# Mutations in a minibinder against a Woeseia GspG domain-containing protein

The target is a type II secretion system protein GspG C-terminal domain-containing protein from Woeseia, possibly a single domain of it.

Target sequence: MLNHRVVSRIVAIGFGLLLAMYSYQRITDPLPKEQRRQEEQVVMAAREILLSYVGRERTVDLVDPVAPDRKVGKVYIYPTDDGWQVSGHYRRDNEMRWHPWLMTLNKQHGLIALDVQDSSPDLVSIAAVDPVFTTK

Starting binder sequence: RRFLPGISREKQENLIFYFWIRYRQFLVYLKAQGADPDAPFESEEEVREELAEFMEFIAEDRDEILEIYGISEEELELVLALFRELFLEEVGSR

Co-folded model of the target and the binder:
Amino acid sequence: MLNHRVVSRIVAIGFGLLLAMYSYQRITDPLPKEQRRQEEQVVMAAREILLSYVGRERTVDLVDPVAPDRKVGKVYIYPTDDGWQVSGHYRRDNEMRWHPWLMTLNKQHGLIALDVQDSSPDLVSIAAVDPVFTTK
Amino acid sequence: RRFLPGISREKQENLIFYFWIRYRQFLVYLKAQGADPDAPFESEEEVREELAEFMEFIAEDRDEILEIYGISEEELELVLALFRELFLEEVGSR
Repeated sequence: MLNHRVVSRIVAIGFGLLLAMYSYQRITDPLPKEQRRQEEQVVMAAREILLSYVGRERTVDLVDPVAPDRKVGKVYIYPTDDGWQVSGHYRRDNEMRWHPWLMTLNKQHGLIALDVQDSSPDLVSIAAVDPVFTTK
Repeated sequence: RRFLPGISREKQENLIFYFWIRYRQFLVYLKAQGADPDAPFESEEEVREELAEFMEFIAEDRDEILEIYGISEEELELVLALFRELFLEEVGSR
């Protein structure tokens, strides 16, 4: 009854079932959808916060991955122990220079820190009085 | 700190700032993978190994950097060479 042919067949069937079960878990795992939704919410919050600092006096053009026609201009999102770290670029209307930025958010999407490379006098003035905002 | 001749000082400052913020994100990435990015380096070779790993981490940024900053591949390689020197001075002294 239990010869090498029968054992070999049982092993092959068992391996096939394990592989199928593993693949099914990978395909039906809801984590990628939920993670994408979380990231979109983080980007939306980051965009709103960023505009509240750099868009006060002039409109700005953002590079963000939730814009459906964008093929260039990634927003980089990384979870941290205490929230999120997000980075990207912005450009003021009618200017050619892109400004990189780095934002740290808490789990409720509240601003912990925002660093931008923009020596514009209005931003320097904000940085002088707002400890979470740094410009260079 | 000196800037490279033949490349806009503004572009060099922007790119160097960009690479530093991406390095901070690389450290967050390493921590999420179970590493301890705050552990002290034991040798110059470890610093160079981390620099090499970081360069791999940002390799996918290349096309975006060229488009966003409007620079040539040659200019990017020169700024990357400058950044590697700055990295070894700044990170290697910790």

However plausible they look, all structures and binding effects described here are computed rather than measured.

1. The first variant carries V28A and Y29W, in the binder's first helix, where V28 rests against target T80 and Y29 against target Y78. Predicted affinity decreases, so the starting design remains the parent sequence. W29 still meets Y78, but A28 only grazes target P79, T80 and Q85. Alanine may be too small here, although the bulkier tryptophan could share the blame.

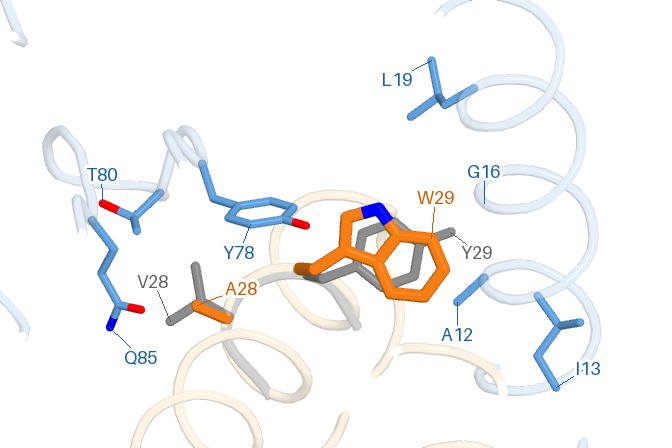
V28A and Y29W near target Y78, T80 and Q85, with old side chains gray, new ones orange and target residues blue. The close-ups each come from a single predicted structure, whose polar contacts are dashed; the text goes by what most predictions agree on, which may be fewer bonds.

2. E10S, F17Y, Q25A and D61E are combined. Binder E10 forms a salt bridge with target R97, and F17 lies against target P100, D115, V116, Q117 and K136. Binder Q25 hydrogen-bonds to target S87 and the Y76 backbone, while D61 bonds to Y76. The variant is expected to be a much weaker binder and is dropped. It cannot be placed reliably on the target, perhaps because several polar anchors change at once.

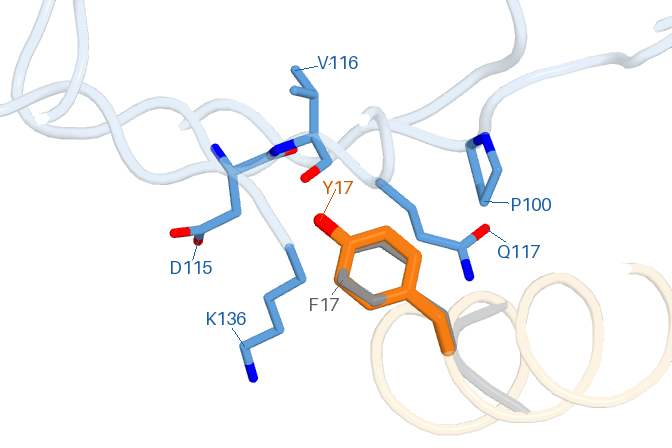
F17Y with target P100, D115, V116, Q117 and K136.

3. I21H alters a first-helix contact with target L102, and D61E lengthens the second-helix acid that bonds to target Y76. This pair underperforms in silico and is not kept. H21 reaches target P100, W101 and L102 and hydrogen-bonds to D115, while E61 touches Y76 without the hydrogen bond. A polar ring may suit the greasy surface at L102 less well than isoleucine, but the mutations are not tested separately.

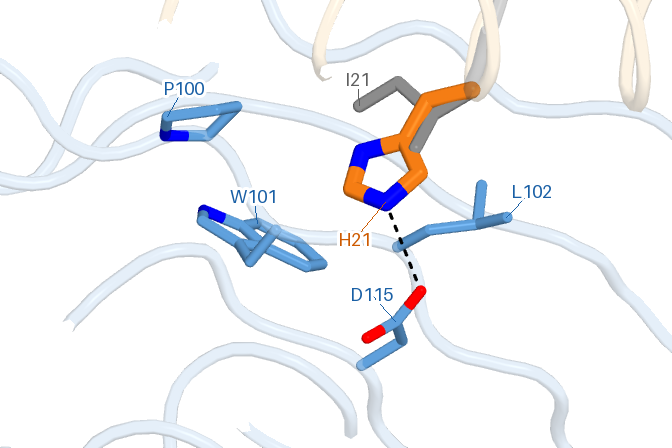
I21H beside target P100, W101, L102 and D115.

4. E10Y, Q25L, V28P and Y69H replace the binder's partners for target R97, S87, T80 and H89, respectively. The variant comes out far behind in the prediction, with no dependable binding geometry, and the parent sequence stands. Leucine cannot make glutamine's side-chain hydrogen bonds, and proline tends to disrupt a helix; either could contribute.

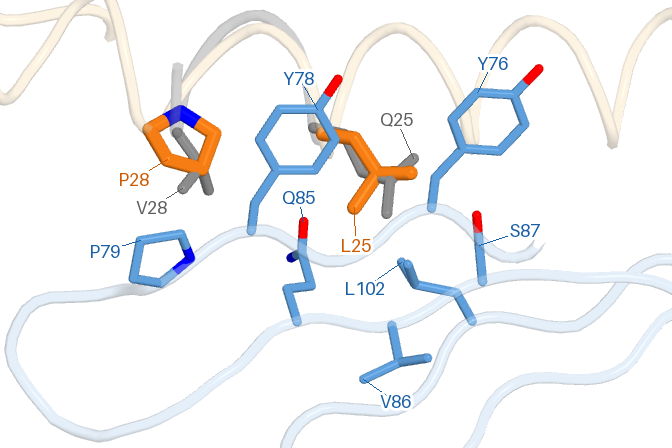
Q25L and V28P with target Y76, Y78, Q85, S87 and L102.

5. R22T shortens a first-helix residue lying against target Y76. Y69I removes a second-helix tyrosine that both touches and hydrogen-bonds to target H89. The result is a far poorer predicted binder and is discarded. The model finds no convincing complex, possibly because these shorter, branched side chains cannot reach the target's rings.

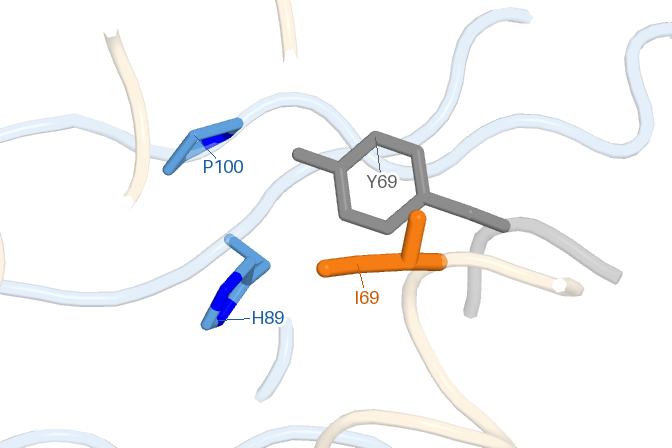
Y69I near target H89 and P100.

6. E13D, N14E, F17W and V28A all fall in the first helix. Binder E13 skims target Q117, and N14 hydrogen-bonds to target R97, Q117 and the W98 backbone. Binder F17 and V28 cover the target's P100 patch and T80, respectively. Predicted affinity decreases sharply, and none is retained. The binder's placement is uncertain, but glutamate lacks asparagine's hydrogen-bond donor, and tryptophan may crowd the patch.

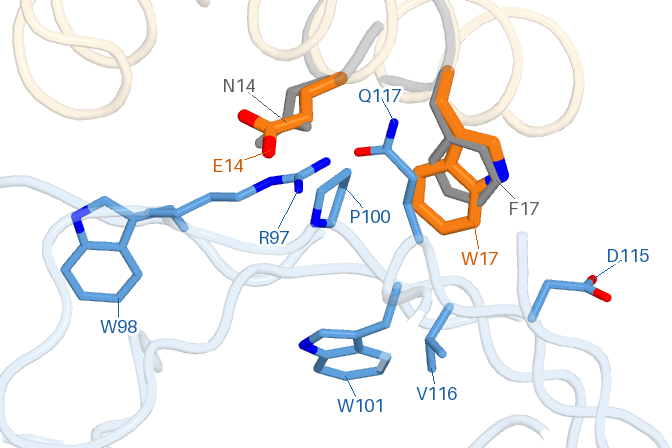
F17W and N14E with target R97, W98, P100, D115 and Q117.

7. P5E changes a binder loop residue with no lasting target contact, and V28T adds a hydroxyl group at the position touching target T80. The variant outperforms in silico and becomes the parent sequence. T28 now hydrogen-bonds to target Q85, while E5 stays out of contact. Threonine plausibly offers valine's shape with a polar group suited to this edge, though P5E may also contribute.

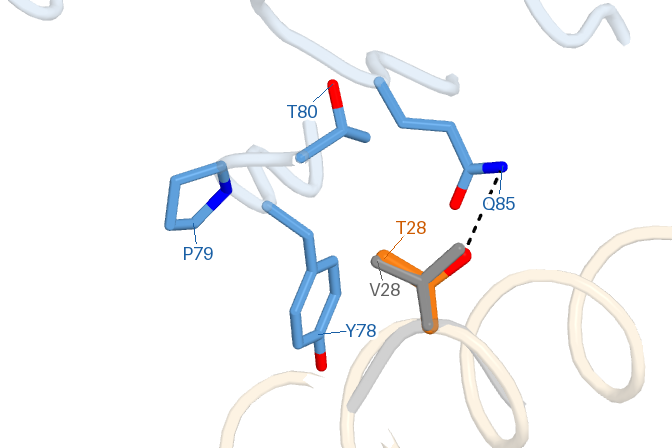
V28T among target Y78, P79, T80 and Q85.

8. I21Y puts a large ring at the contact with target L102, and E45L alters a second-helix residue with no steady partner. This variant is expected to be a weaker binder and is set aside. Y21 spreads over target P100, W101, L102 and D115, but binder F17 loses P100 and D115, and binder N14 loses its bond to Q117. The tyrosine appears to gain contacts at its neighbors' expense.

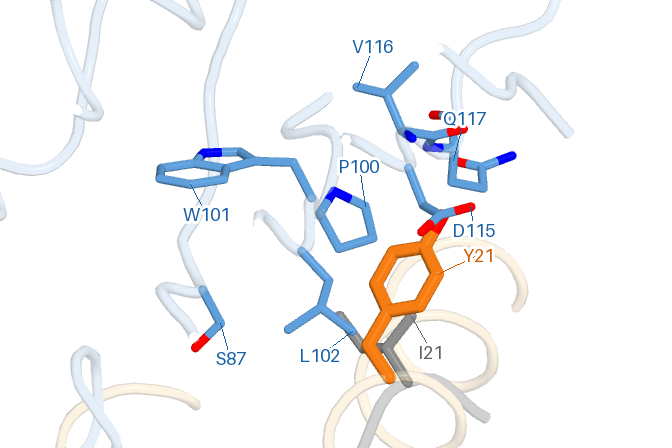
I21Y with target P100, W101, L102 and D115.

9. The next mutations are I21S, R24Y, E46W and D61W. Binder I21 and R24 touch target L102, and R24 forms a salt bridge with target D115. Binder E46 and D61 hydrogen-bond to target N3 and Y76, respectively. The variant underperforms badly in silico, leaving the parent sequence unchanged. No trustworthy complex emerges; reduced hydrophobic cover and the exchange of charged partners for bulky rings are both plausible causes.

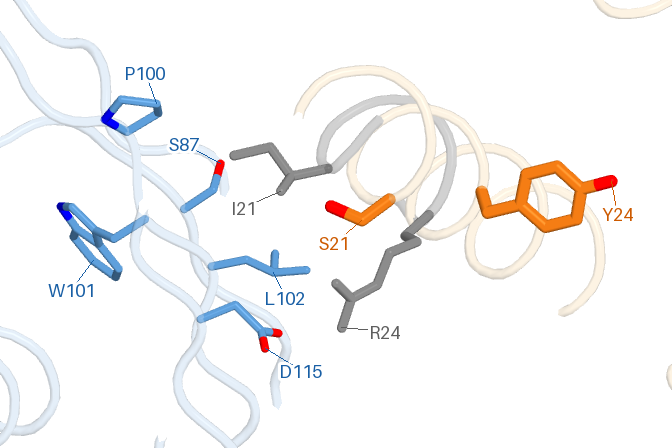
R24Y and I21S near target P100, L102 and D115.

10. F17Y, Y18S, I21M and I68Q alter the binder's hydrophobic cover over target P100, L102, H89 and W98. A large decrease in predicted affinity follows, and the variant is dropped. Y17 no longer meets target D115 or V116, S18 loses target H89, and binder E64 loses its bond to target Y76. M21 contacts more of the target and Q68 hydrogen-bonds to H89, but these gains apparently cannot replace the original nonpolar fit.

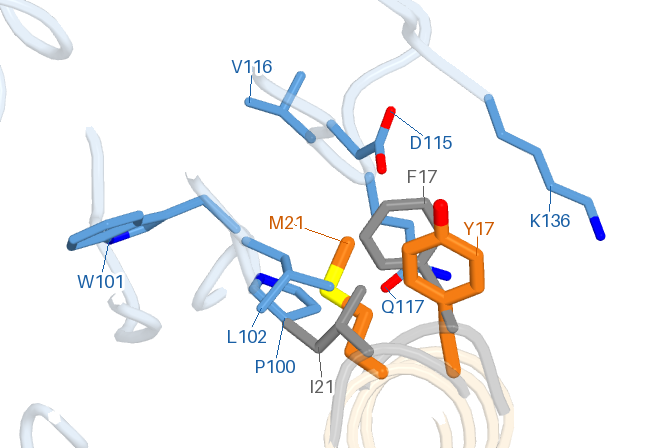
F17Y and I21M with target P100, L102, D115, V116 and Q117.

11. E46R and E64L remove acids from the second helix. Binder E46 hydrogen-bonds to target N3 and touches V6, while E64 lies along target K74 and bonds to Y76. The variant comes out behind in the prediction and is not adopted. R46 has no steady partner, and L64 merely rests against Y76. Acids probably suit these sites because they accept hydrogen bonds and complement nearby basic residues.

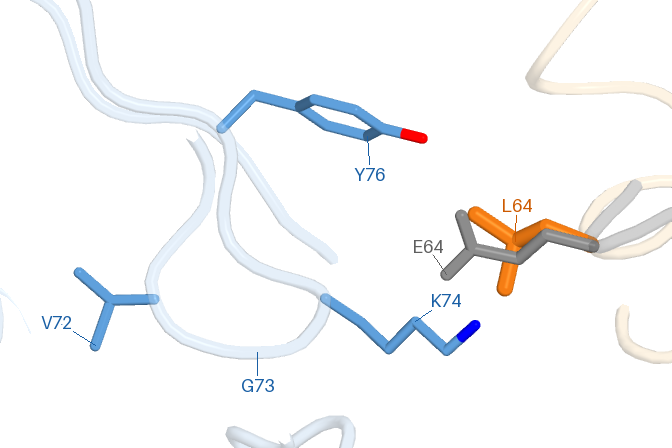
E64L beside target V72, G73, K74 and Y76.

12. N14S shrinks the residue bonded to target R97, Q117 and the W98 backbone. A32Q lengthens a first-helix residue that has no steady contact. Predicted affinity increases, and both mutations enter the parent sequence. S14 gives up the W98 bond but keeps the others and touches target P100, while Q32 hydrogen-bonds to the backbone of target P79. A snugger fit at 14 or the added reach at 32 could be responsible.

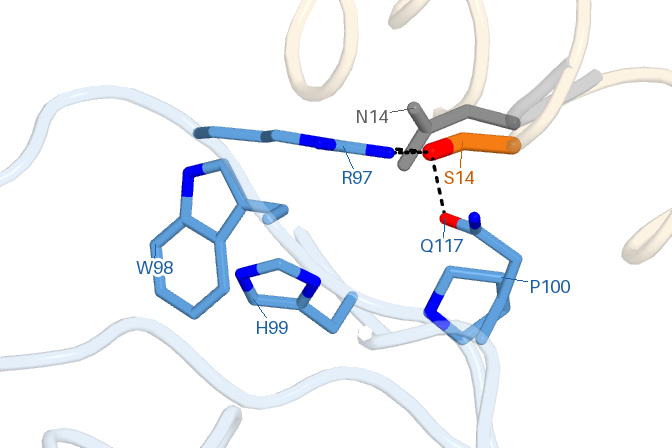
N14S with target R97, W98, P100 and Q117.

13. F17N replaces the ring covering target P100, V116 and their neighbors, and E67R reverses a binder charge next to target V72. The variant is a much poorer predicted binder and is discarded. Its position on the target is unresolved. Asparagine probably cannot supply phenylalanine's broad nonpolar face, and arginine may be unwelcome near target K71 and K74.

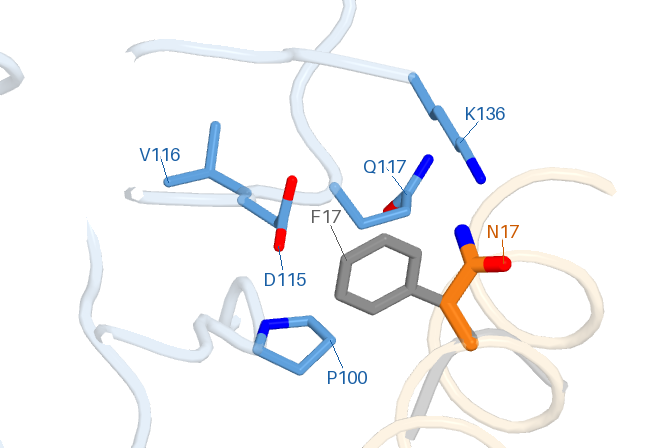
F17N with target P100, D115, V116, Q117 and K136.

14. F17Y returns at the target's P100 patch, joined by E64T, I68Q and Y69F. Binder E64 bonds to target Y76 and the G73 and K74 backbone, I68 touches target V72, H89 and W98, and Y69 bonds to H89. The combination falls far behind in the prediction and is not kept. No credible arrangement is found. Loss of the carboxylate at 64 and the hydroxyl at 69 may matter, but every variant containing F17Y has also fared badly.

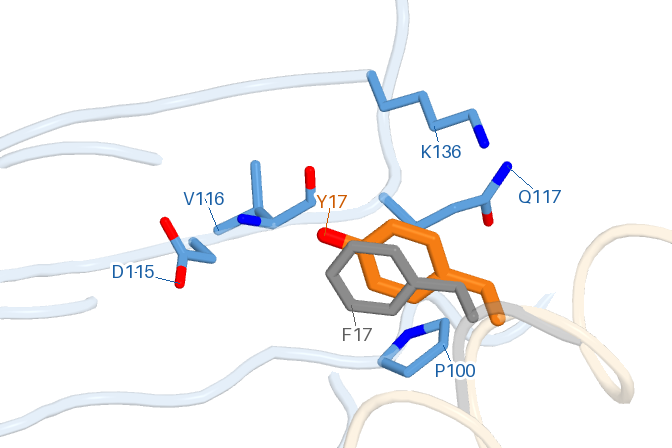
F17Y near target P100, V116 and Q117.

15. A52E in the second helix accompanies L80K, R84E and L86E in the third. None of these binder positions has a steady target contact. The variant is expected to be a stronger binder and becomes the parent sequence. The new side chains also stay out of contact, although binder E67 now touches target K71. Contacts hardly explain the gain; a more negative overall charge might complement the target's basic residues.

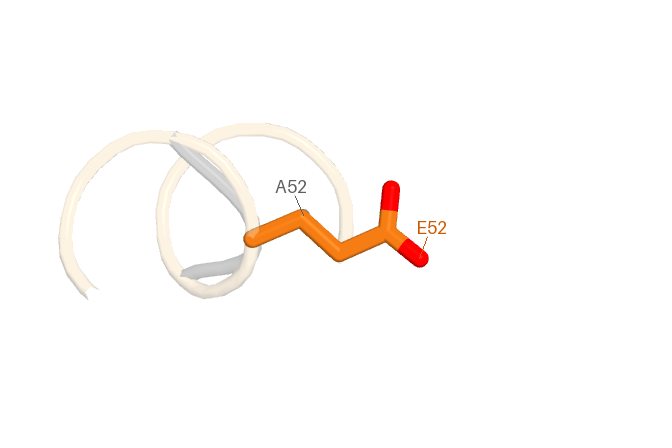
A52E, with no target residue close enough to be drawn.

16. I7L, T28V, Q32L and E49A are made together. Binder T28 and Q32 hydrogen-bond to target Q85 and the P79 backbone, respectively; I7 has no steady partner, and E49 brushes target R9. Predicted affinity is essentially unchanged, so the parent sequence stays. V28 rests against target Y78 and T80, and L32 against P79. Nonpolar contact seems able to substitute for these hydrogen bonds, which cautions against crediting them alone for the earlier gains.

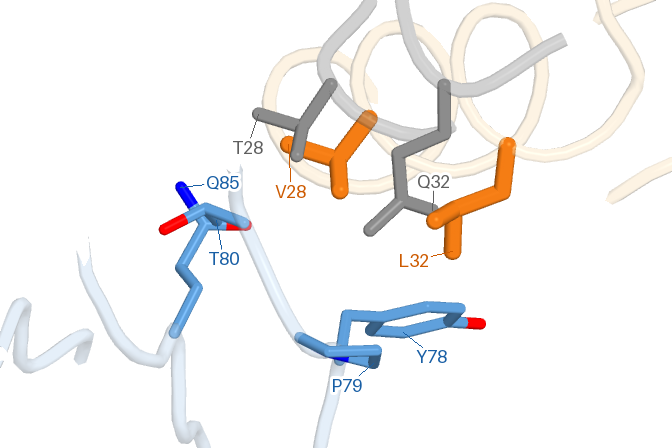
T28V and Q32L with target Y78, P79, T80 and Q85.

17. Q25N shortens the amide that bonds to target S87 and the Y76 backbone and touches Y78 and L102. F41L changes a binder loop residue lying against target R5. The variant performs about equally in silico and does not replace the parent sequence. N25 keeps S87 and Y78 and adds a bond to target Q85, while L41 loses R5 and binder D61 loses its Y76 bond. The shorter amide apparently finds an adequate alternative network.

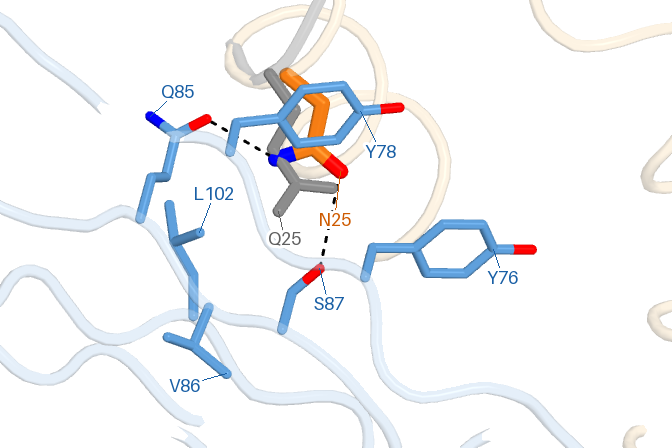
Q25N among target Y76, Y78, Q85, S87 and L102.

18. Q25Y, Y29L, Q33I and E49L are combined. Binder Q25 bonds to target S87 and Y76, Y29 lies against target Y78, and Q33 and E49 lightly touch target F15 and R9, respectively. The variant is expected to be a far weaker binder and is dropped. Y25 touches Y78 but makes no hydrogen bonds, L29 loses contact, and binder F17, Y18 and I21 each lose a partner. L49 meets target R9 and I10, yet the bulky ring at 25 may unseat the first helix.

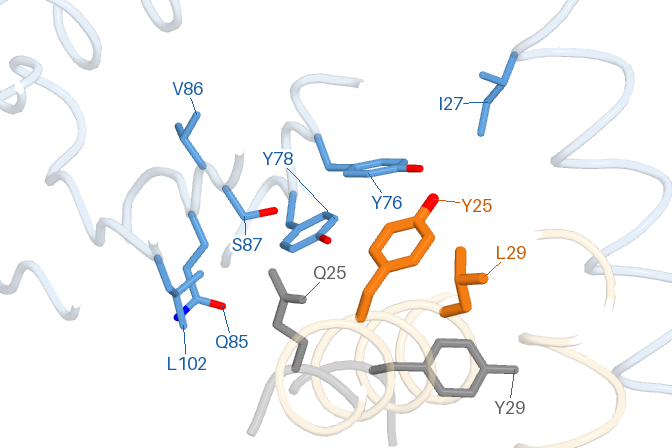
Q25Y and Y29L near target Y76, Y78, S87 and L102.

The best design is variant 15, which carries P5E, N14S, V28T, A32Q, A52E, L80K, R84E and L86E. It comes out far ahead of the starting design in the prediction, with a confidently modelled interface.

Final binder sequence: RRFLEGISREKQESLIFYFWIRYRQFLTYLKQQGADPDAPFESEEEVREELEEFMEFIAEDRDEILEIYGISEEELELVKALFEEEFLEEVGSR

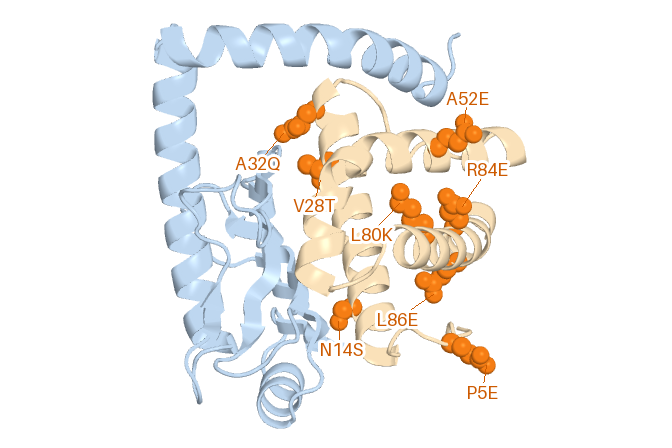
The final complex, with the target pale blue, the binder pale orange and side chains that differ from the start as orange spheres.

The predictions favor a binder whose first helix covers the target's strands with well-fitted hydrophobic residues: F17 over P100 and V116, Y18 over H89 and P100, I21 over W101 and L102, and Y29 against Y78. In the second helix, binder F57 also meets target Y78, I68 covers H89 and W98, and Y69 bonds to H89.

Around this core, they favor an amide at binder position 25 for target S87, a small polar residue at 14 for R97 and Q117, and arginine at 24 for D115. Binder position 28 accepts threonine or valine, and 32 glutamine or leucine. Acids suit binder positions 61 and 64 near target Y76 and K74, and 46, 50 and 53 near target N3, R5 and R9.

The predictions disfavor replacing binder F17 or Y69, placing rings at 21, removing the amide at 25 and stripping the acids from 46 and 64. Because these mutations always come with others, the individual preferences remain inferences. Additional contacts do not by themselves raise predicted affinity, especially when a larger side chain displaces its neighbors.